# A nanobody against a TfoX N-terminal domain-containing protein

The surface that this nanobody covered on its target, a TfoX N-terminal domain-containing protein from Actinomycetota, ran along a helix, around a short loop and onto a strand, with a second helix at its margin. All structures and outcomes described here are a structural model's predictions, plausible but untested by experiment.

Target sequence: MGYDVDLADRLRAQLSRSGEPFIERAMFGGLGFMLGGHMAVAASGAGGLLLRCAPDDTEARTEASGVERFEMRGRPMNGWLHVSREVVADDEALARWVAVGTSYAAGLPPKTGEA

Starting nanobody: EVQLVESGGGVVQPGGSLRLSCAASGFTFSDNGMHWVRQAPGKGPEWVSSIMGRLGYTLYADSVKGRFTISRDNSKNTLYLQMNSLRPEDTALYYCARTGSYEKDGIRIYYGIEYSSQGTLVTVSS

Here is the predicted structure of the unmutated complex.
């Protein structure tokens, strides 16, 4: 079990309501959810939510408690946020952060063949 | 071969209750997320509620939260929507639907919501 299965099911529910196609696959030590070939959100293997956001919004969004830039091998990434388990335990908070990730990913050009 | 058959609609006064049912066949019901979607006269489809197949997690549109309850009975392949405190704006044709998915090379692919039914009409009027 490399990810939070309860959070993954909650993410699956959020994505399924729209009727738009998506794919789930292992990534970032957890389970990622892809829209049009772009990762929108993921259940982190270390707990908490990973999501995409506009790169220019990254700094401002990390001012919220429990929200950090995602780091890959110690390198912080613009346009990628980690939201703590404690924050997303609240369903309304989860929905708001999921909407950030899905709205951003849906605005990107589709990656044919990556779906 | 997928079949979804809704029932339980009717005419009720504001403040009343109805229970909708959706009998499912032609797929493994317990593996699928299920949804209620409604369409009011002259409007496009509006998502109402979802229930997931694995852990039974539920979601509701803000317009129905606290008044409607989605549930399922996997032993009877049946989806339900309990509608309480009905309002005239709840008047619509109600459809049940499933999330279509399949597995290929260990990856689960979700390809959209599938409708295979005529819906059941709910009319809320005084």

Numbering is sequential along each chain and follows no antibody scheme. The binder's CDR2 region covered the first helix, with M52, Y57 and L59 gathered around target A13. CDR3 followed the loop and strand, where binder Y110 hydrogen-bonded to target R12, E24 and the backbone of F22. Each variant was made from the running best, initially this starting design.

## The target loop

The G112R variant was predicted to be a stronger binder than the starting design, and became the running best. Glycine at this CDR3 position had only grazed target G19, whereas arginine lay against target P21; elsewhere, binder L59 picked up target R17. The long aliphatic stem probably gave the proline ring a surface to rest on.

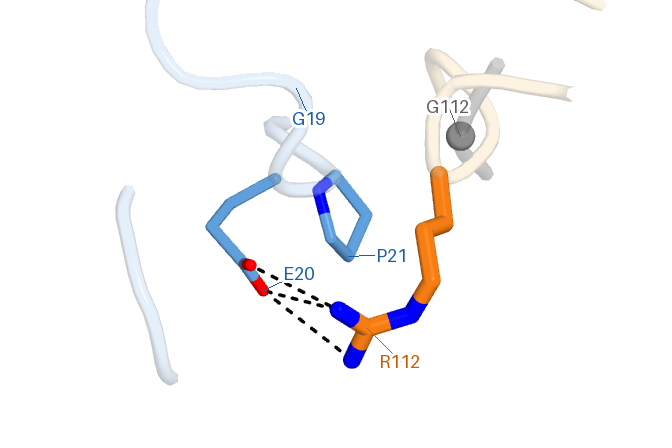
G112R near target G19, E20 and P21, with the old side chain in gray, the new one in orange and target residues in blue. These views use one predicted model apiece and draw its polar contacts as dashes; the text counts only contacts that most of the models share.

The computed binding call for I113L was a loss. Both side chains touched target G19, but the leucine variant lacked the backbone hydrogen bond to it, and binder L59 lost target R17. Isoleucine's beta branch may have helped hold the main chain in position.

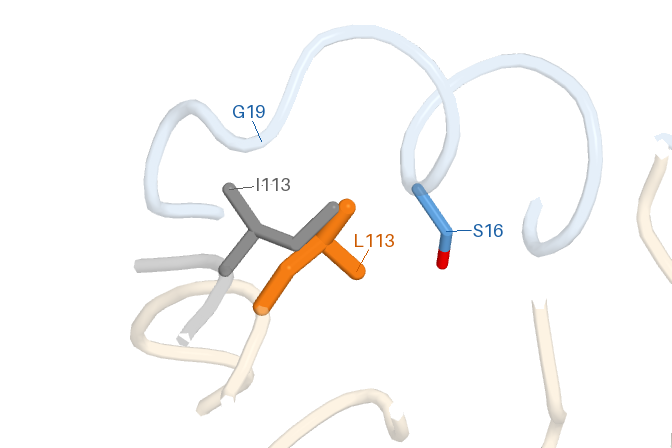
I113L beside target S16 and G19.

## The helix face and adjoining loop

The L59K variant was expected to bind far less tightly than the running best. Leucine, just past CDR2, had rested on target A13, Q14 and R17; with lysine, the nanobody could not be placed reliably. A compact nonpolar side chain seemed to suit this patch, and a positive charge near R17 may have added to the cost.

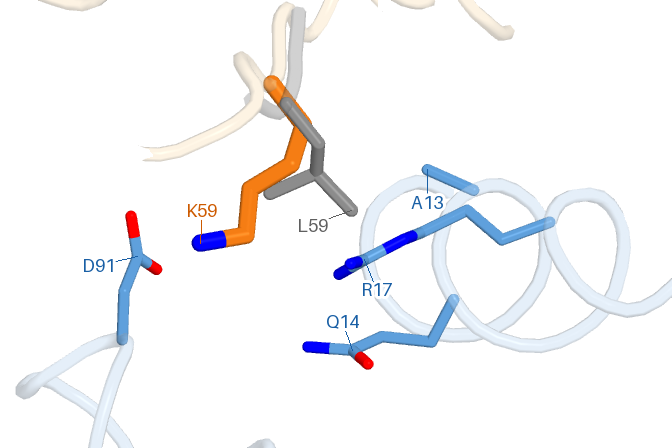
L59K among target A13, Q14, R17 and D91.

R112Y greatly weakened the modelled interaction. Arginine had lain against target P21, and the tyrosine variant gave no trustworthy pose to compare. A rigid, neutral ring was perhaps a poor substitute for a flexible cation beside the acidic target E20.

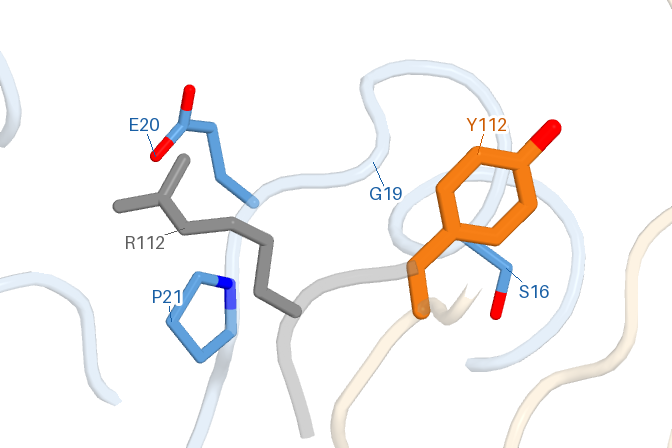
R112Y with target S16, G19, E20 and P21.

The Y57Q variant was a much weaker binder than the running best in the prediction. This CDR2 tyrosine had covered target R10 and A13 and hydrogen-bonded to D91 on the second helix. Glutamine left the binding geometry uncertain; it can form hydrogen bonds, but presumably lacked the ring's surface and reach.

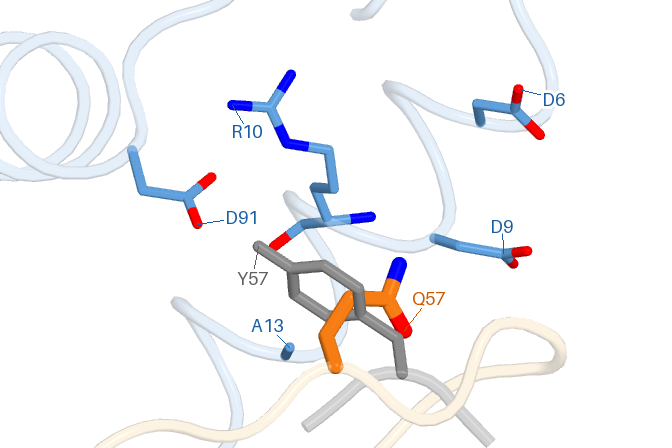
Y57Q near target R10, A13 and D91.

For M52I, also in CDR2, the prediction was a loss of binding. Methionine had spanned target R12, A13 and S16, while isoleucine missed S16. Binder R54 and Y57 both picked up target D9, the former through a salt bridge, but Y57 lost A13 and its bond to D91. The branched side chain may have disturbed its neighbours' seating.

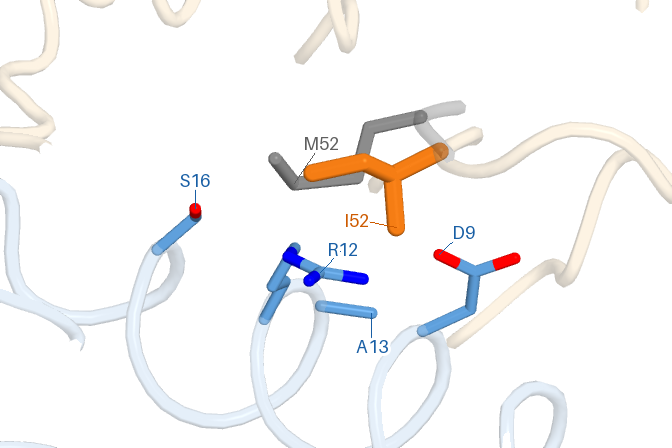
M52I against target D9, R12, A13 and S16.

Y57E was expected to bind far more weakly than the running best. No dependable arrangement emerged to inspect. Glutamate would remove the ring from target R10 and A13 and replace the hydrogen-bond donor to D91 with a like charge, both plausible penalties.

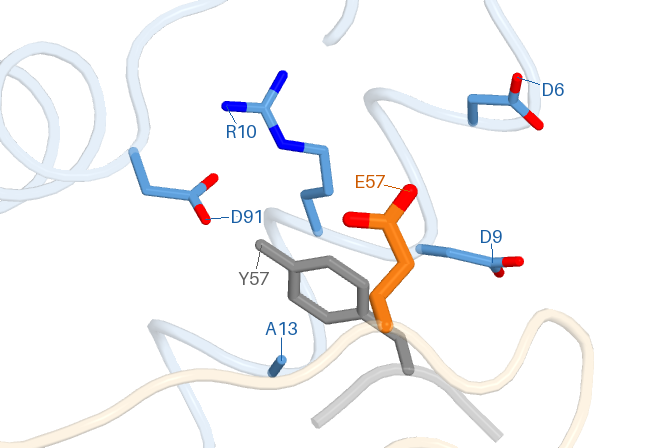
Y57E near target R10, A13 and D91.

M52S weakened the predicted interaction. Serine made a hydrogen bond to target D9 but gave up methionine's packing on R12, A13 and S16. Taken with isoleucine, this suggested that reach along the helix mattered more than a new polar contact.

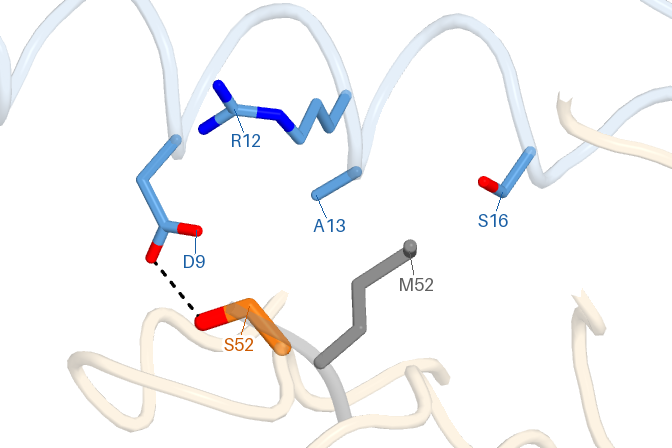
M52S against target D9, R12, A13 and S16.

## The strand and the helices

The R108L variant was modelled as a weaker binder than the running best. Arginine in CDR3 had leaned on target E24 and paired with it backbone to backbone; leucine merely brushed F22, I23 and E24. Binder Y110 also lost its hold on target R12 and its hydrogen bond to E24, so the disturbance apparently spread along CDR3.

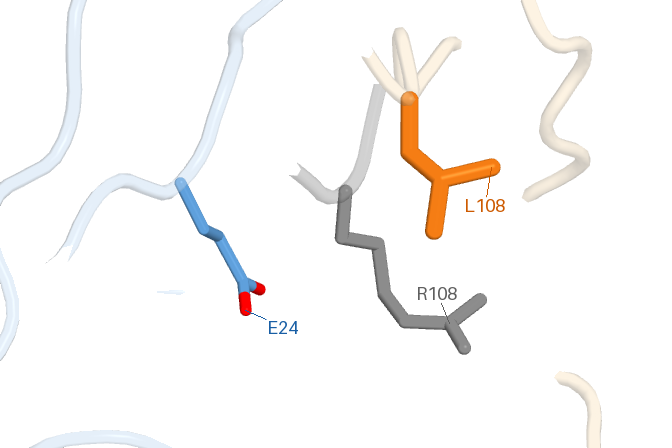
R108L beside target E24.

The computed call for Y57W was a large loss of binding. Tyrosine's contacts with target R10, A13 and D91 gave way to an unresolved pose. Being aromatic was evidently not enough, and the indole may have been too bulky for the site.

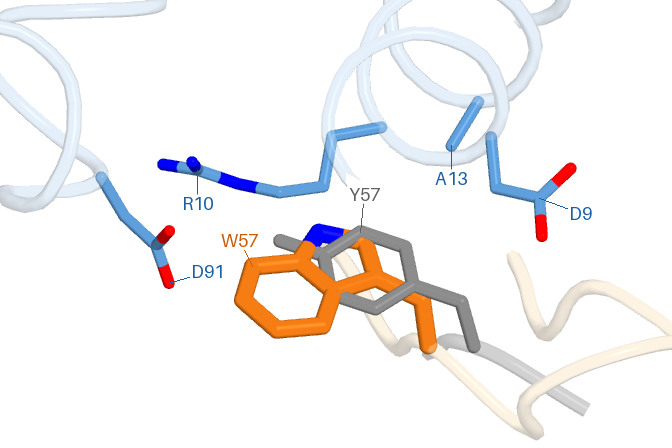
Y57W with target D9, R10, A13 and D91.

R108Y was predicted to bind less tightly than the running best. Tyrosine kept both the packing and the backbone bond with target E24, and binder R54 gained a salt bridge to target D6. These contacts did not explain the loss, though both replacements at 108 removed a positive charge beside an acidic residue.

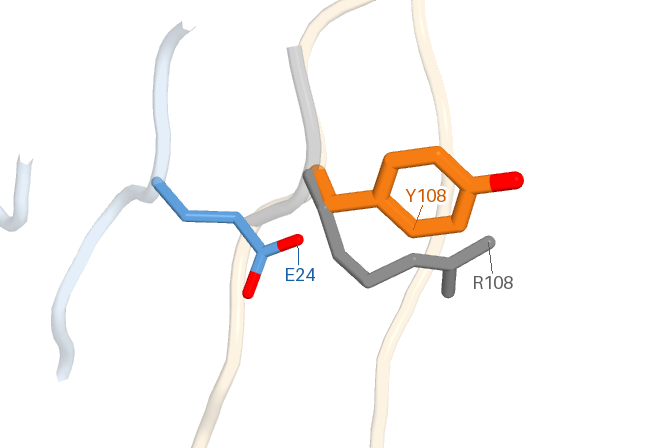
R108Y beside target E24.

## Along the first helix and into the loop

R54L, in CDR2, weakened the computed interaction. Arginine had only skimmed target D9, whereas leucine packed against it. A nonpolar contact with a carboxylate was probably worth less than a positive charge nearby.

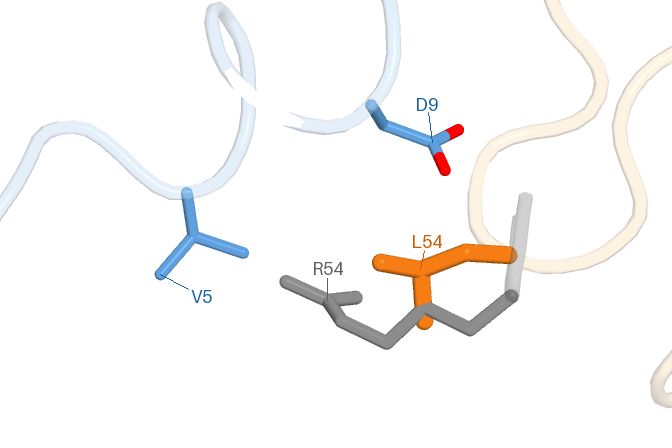
R54L near target V5 and D9.

The T99N variant was about level with the running best in predicted binding, and was not kept. At the base of CDR3, asparagine turned threonine's glancing contact with target S16 into a hydrogen bond. Losses elsewhere may have offset it: binder R108 and I109 stopped packing on target E24 and I23, respectively, and binder Y110 lost its bond to target R12.

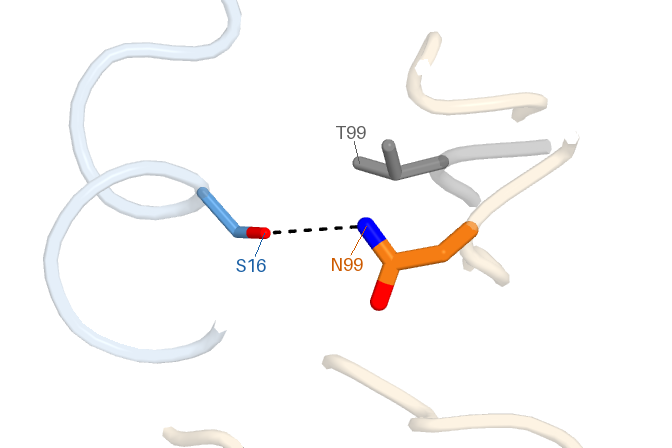
T99N beside target S16.

The binding prediction for L59Y was a large loss. Leucine had fitted against target A13, Q14 and R17, but tyrosine produced no convincing complex. Alongside lysine, this pointed to a site sensitive to shape or polarity.

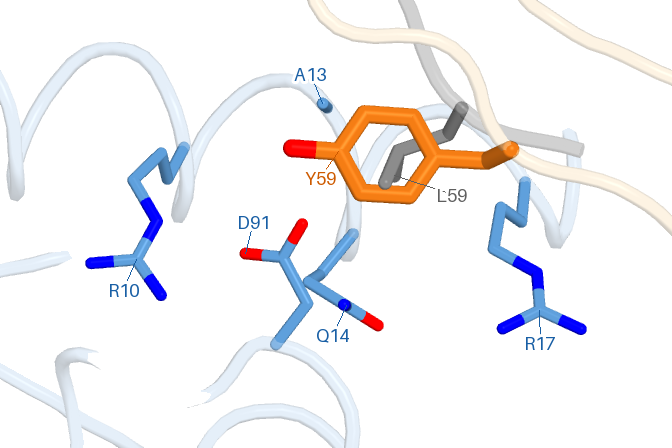
L59Y among target A13, Q14, R17 and D91.

Y57F was expected to bind less tightly than the running best. Phenylalanine preserved the packing on target R10 and A13 but had no hydroxyl to offer D91. The loss was milder than with the other replacements here, suggesting that a ring of this size seated the residue and the hydrogen bond added to it.

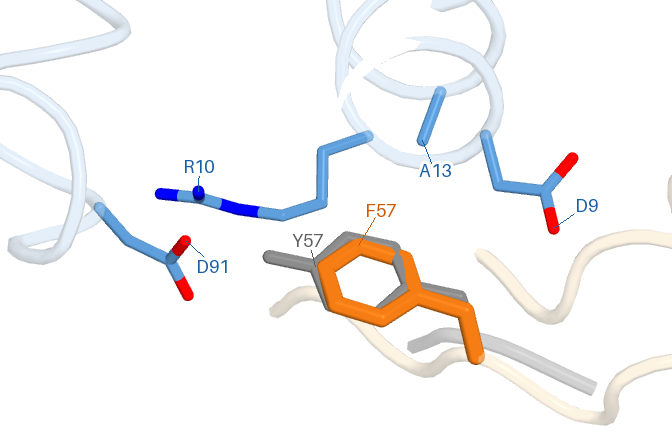
Y57F with target D9, R10, A13 and D91.

R112K left the modelled interaction essentially unchanged, so arginine stayed. Lysine lay on target P21 as arginine had, while binder H35 gained target S16 and binder L59 lost target R17. Either long, positively charged side chain seemed to serve.

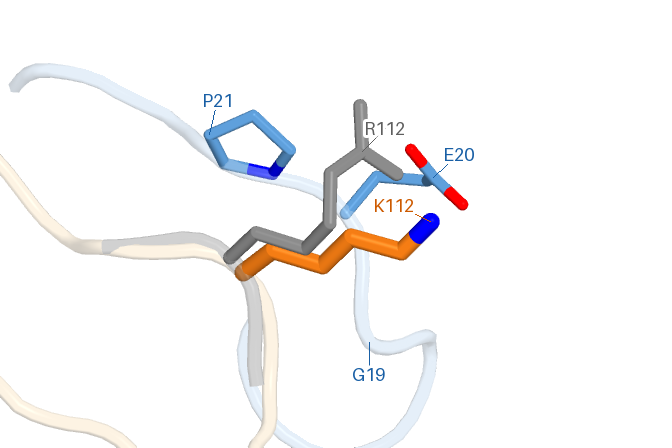
R112K near target G19, E20 and P21.

The R54Y variant was predicted to be a weaker binder than the running best. Arginine's light touch on target D9 disappeared, and tyrosine found no lasting partner; binder M52 gained D9, and binder L59 lost target R17. As with leucine, removing a cation near the acidic start of the helix was a likely cause.

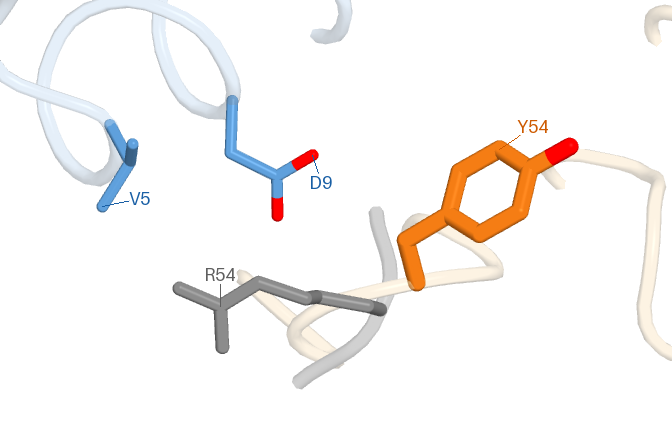
R54Y near target V5 and D9.

The computed binding call for G33I was a large gain, and the edit was carried forward. Glycine in CDR1 had made no consistent contact, while isoleucine packed against target S16. Binder H35 and T99 also closed onto that serine, although binder L59 lost target R17. The new side chain probably filled a gap at the end of the helix.

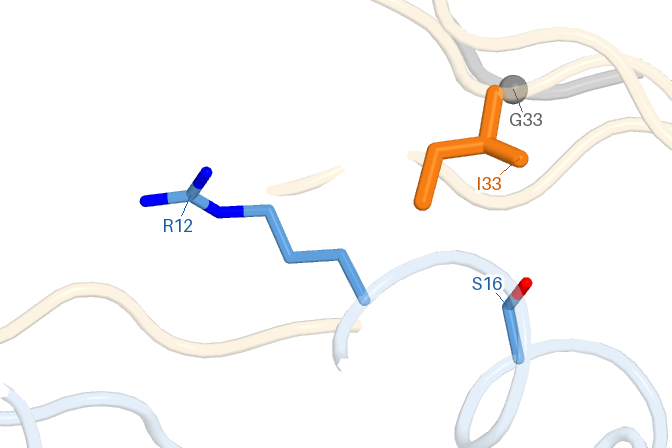
G33I beside target R12 and S16.

## The whole interface

The best design overall carried G33I+R112 in place of the two starting glycines, that is, the edits G33I+G112R, and was predicted to bind far better than the start. In its confidently modelled interface, binder R112 and R54 formed salt bridges with target E20 and D9, respectively. Some like charges remained close: binder R54 to target R12, and binder D62 to target E92.

Final nanobody: EVQLVESGGGVVQPGGSLRLSCAASGFTFSDNIMHWVRQAPGKGPEWVSSIMGRLGYTLYADSVKGRFTISRDNSKNTLYLQMNSLRPEDTALYYCARTGSYEKDGIRIYYRIEYSSQGTLVTVSS

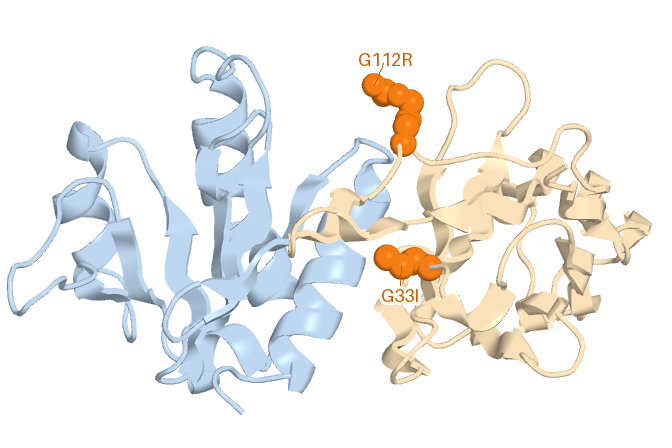
The whole final complex, with the target in pale blue, the binder in pale orange and side chains that differ from the start as orange spheres.

Against the target's helices, the predictions favored closely fitted, largely nonpolar side chains: isoleucine at binder position 33 against target S16, methionine at 52 and leucine at 59 around target A13, and tyrosine at 57 with its hydroxyl reaching target D91. Near the target's acidic residues they favored positive charge, with arginine at 54 and 108 and either arginine or lysine at 112. Along the strand and loop, they favored keeping the backbone hydrogen bonds of binder R108, Y110 and I113.

The edits most clearly to avoid were glutamine, glutamate or tryptophan at 57, lysine or tyrosine at 59, and tyrosine at 112. A new hydrogen bond or salt bridge brought no predicted benefit when existing packing was given up for it.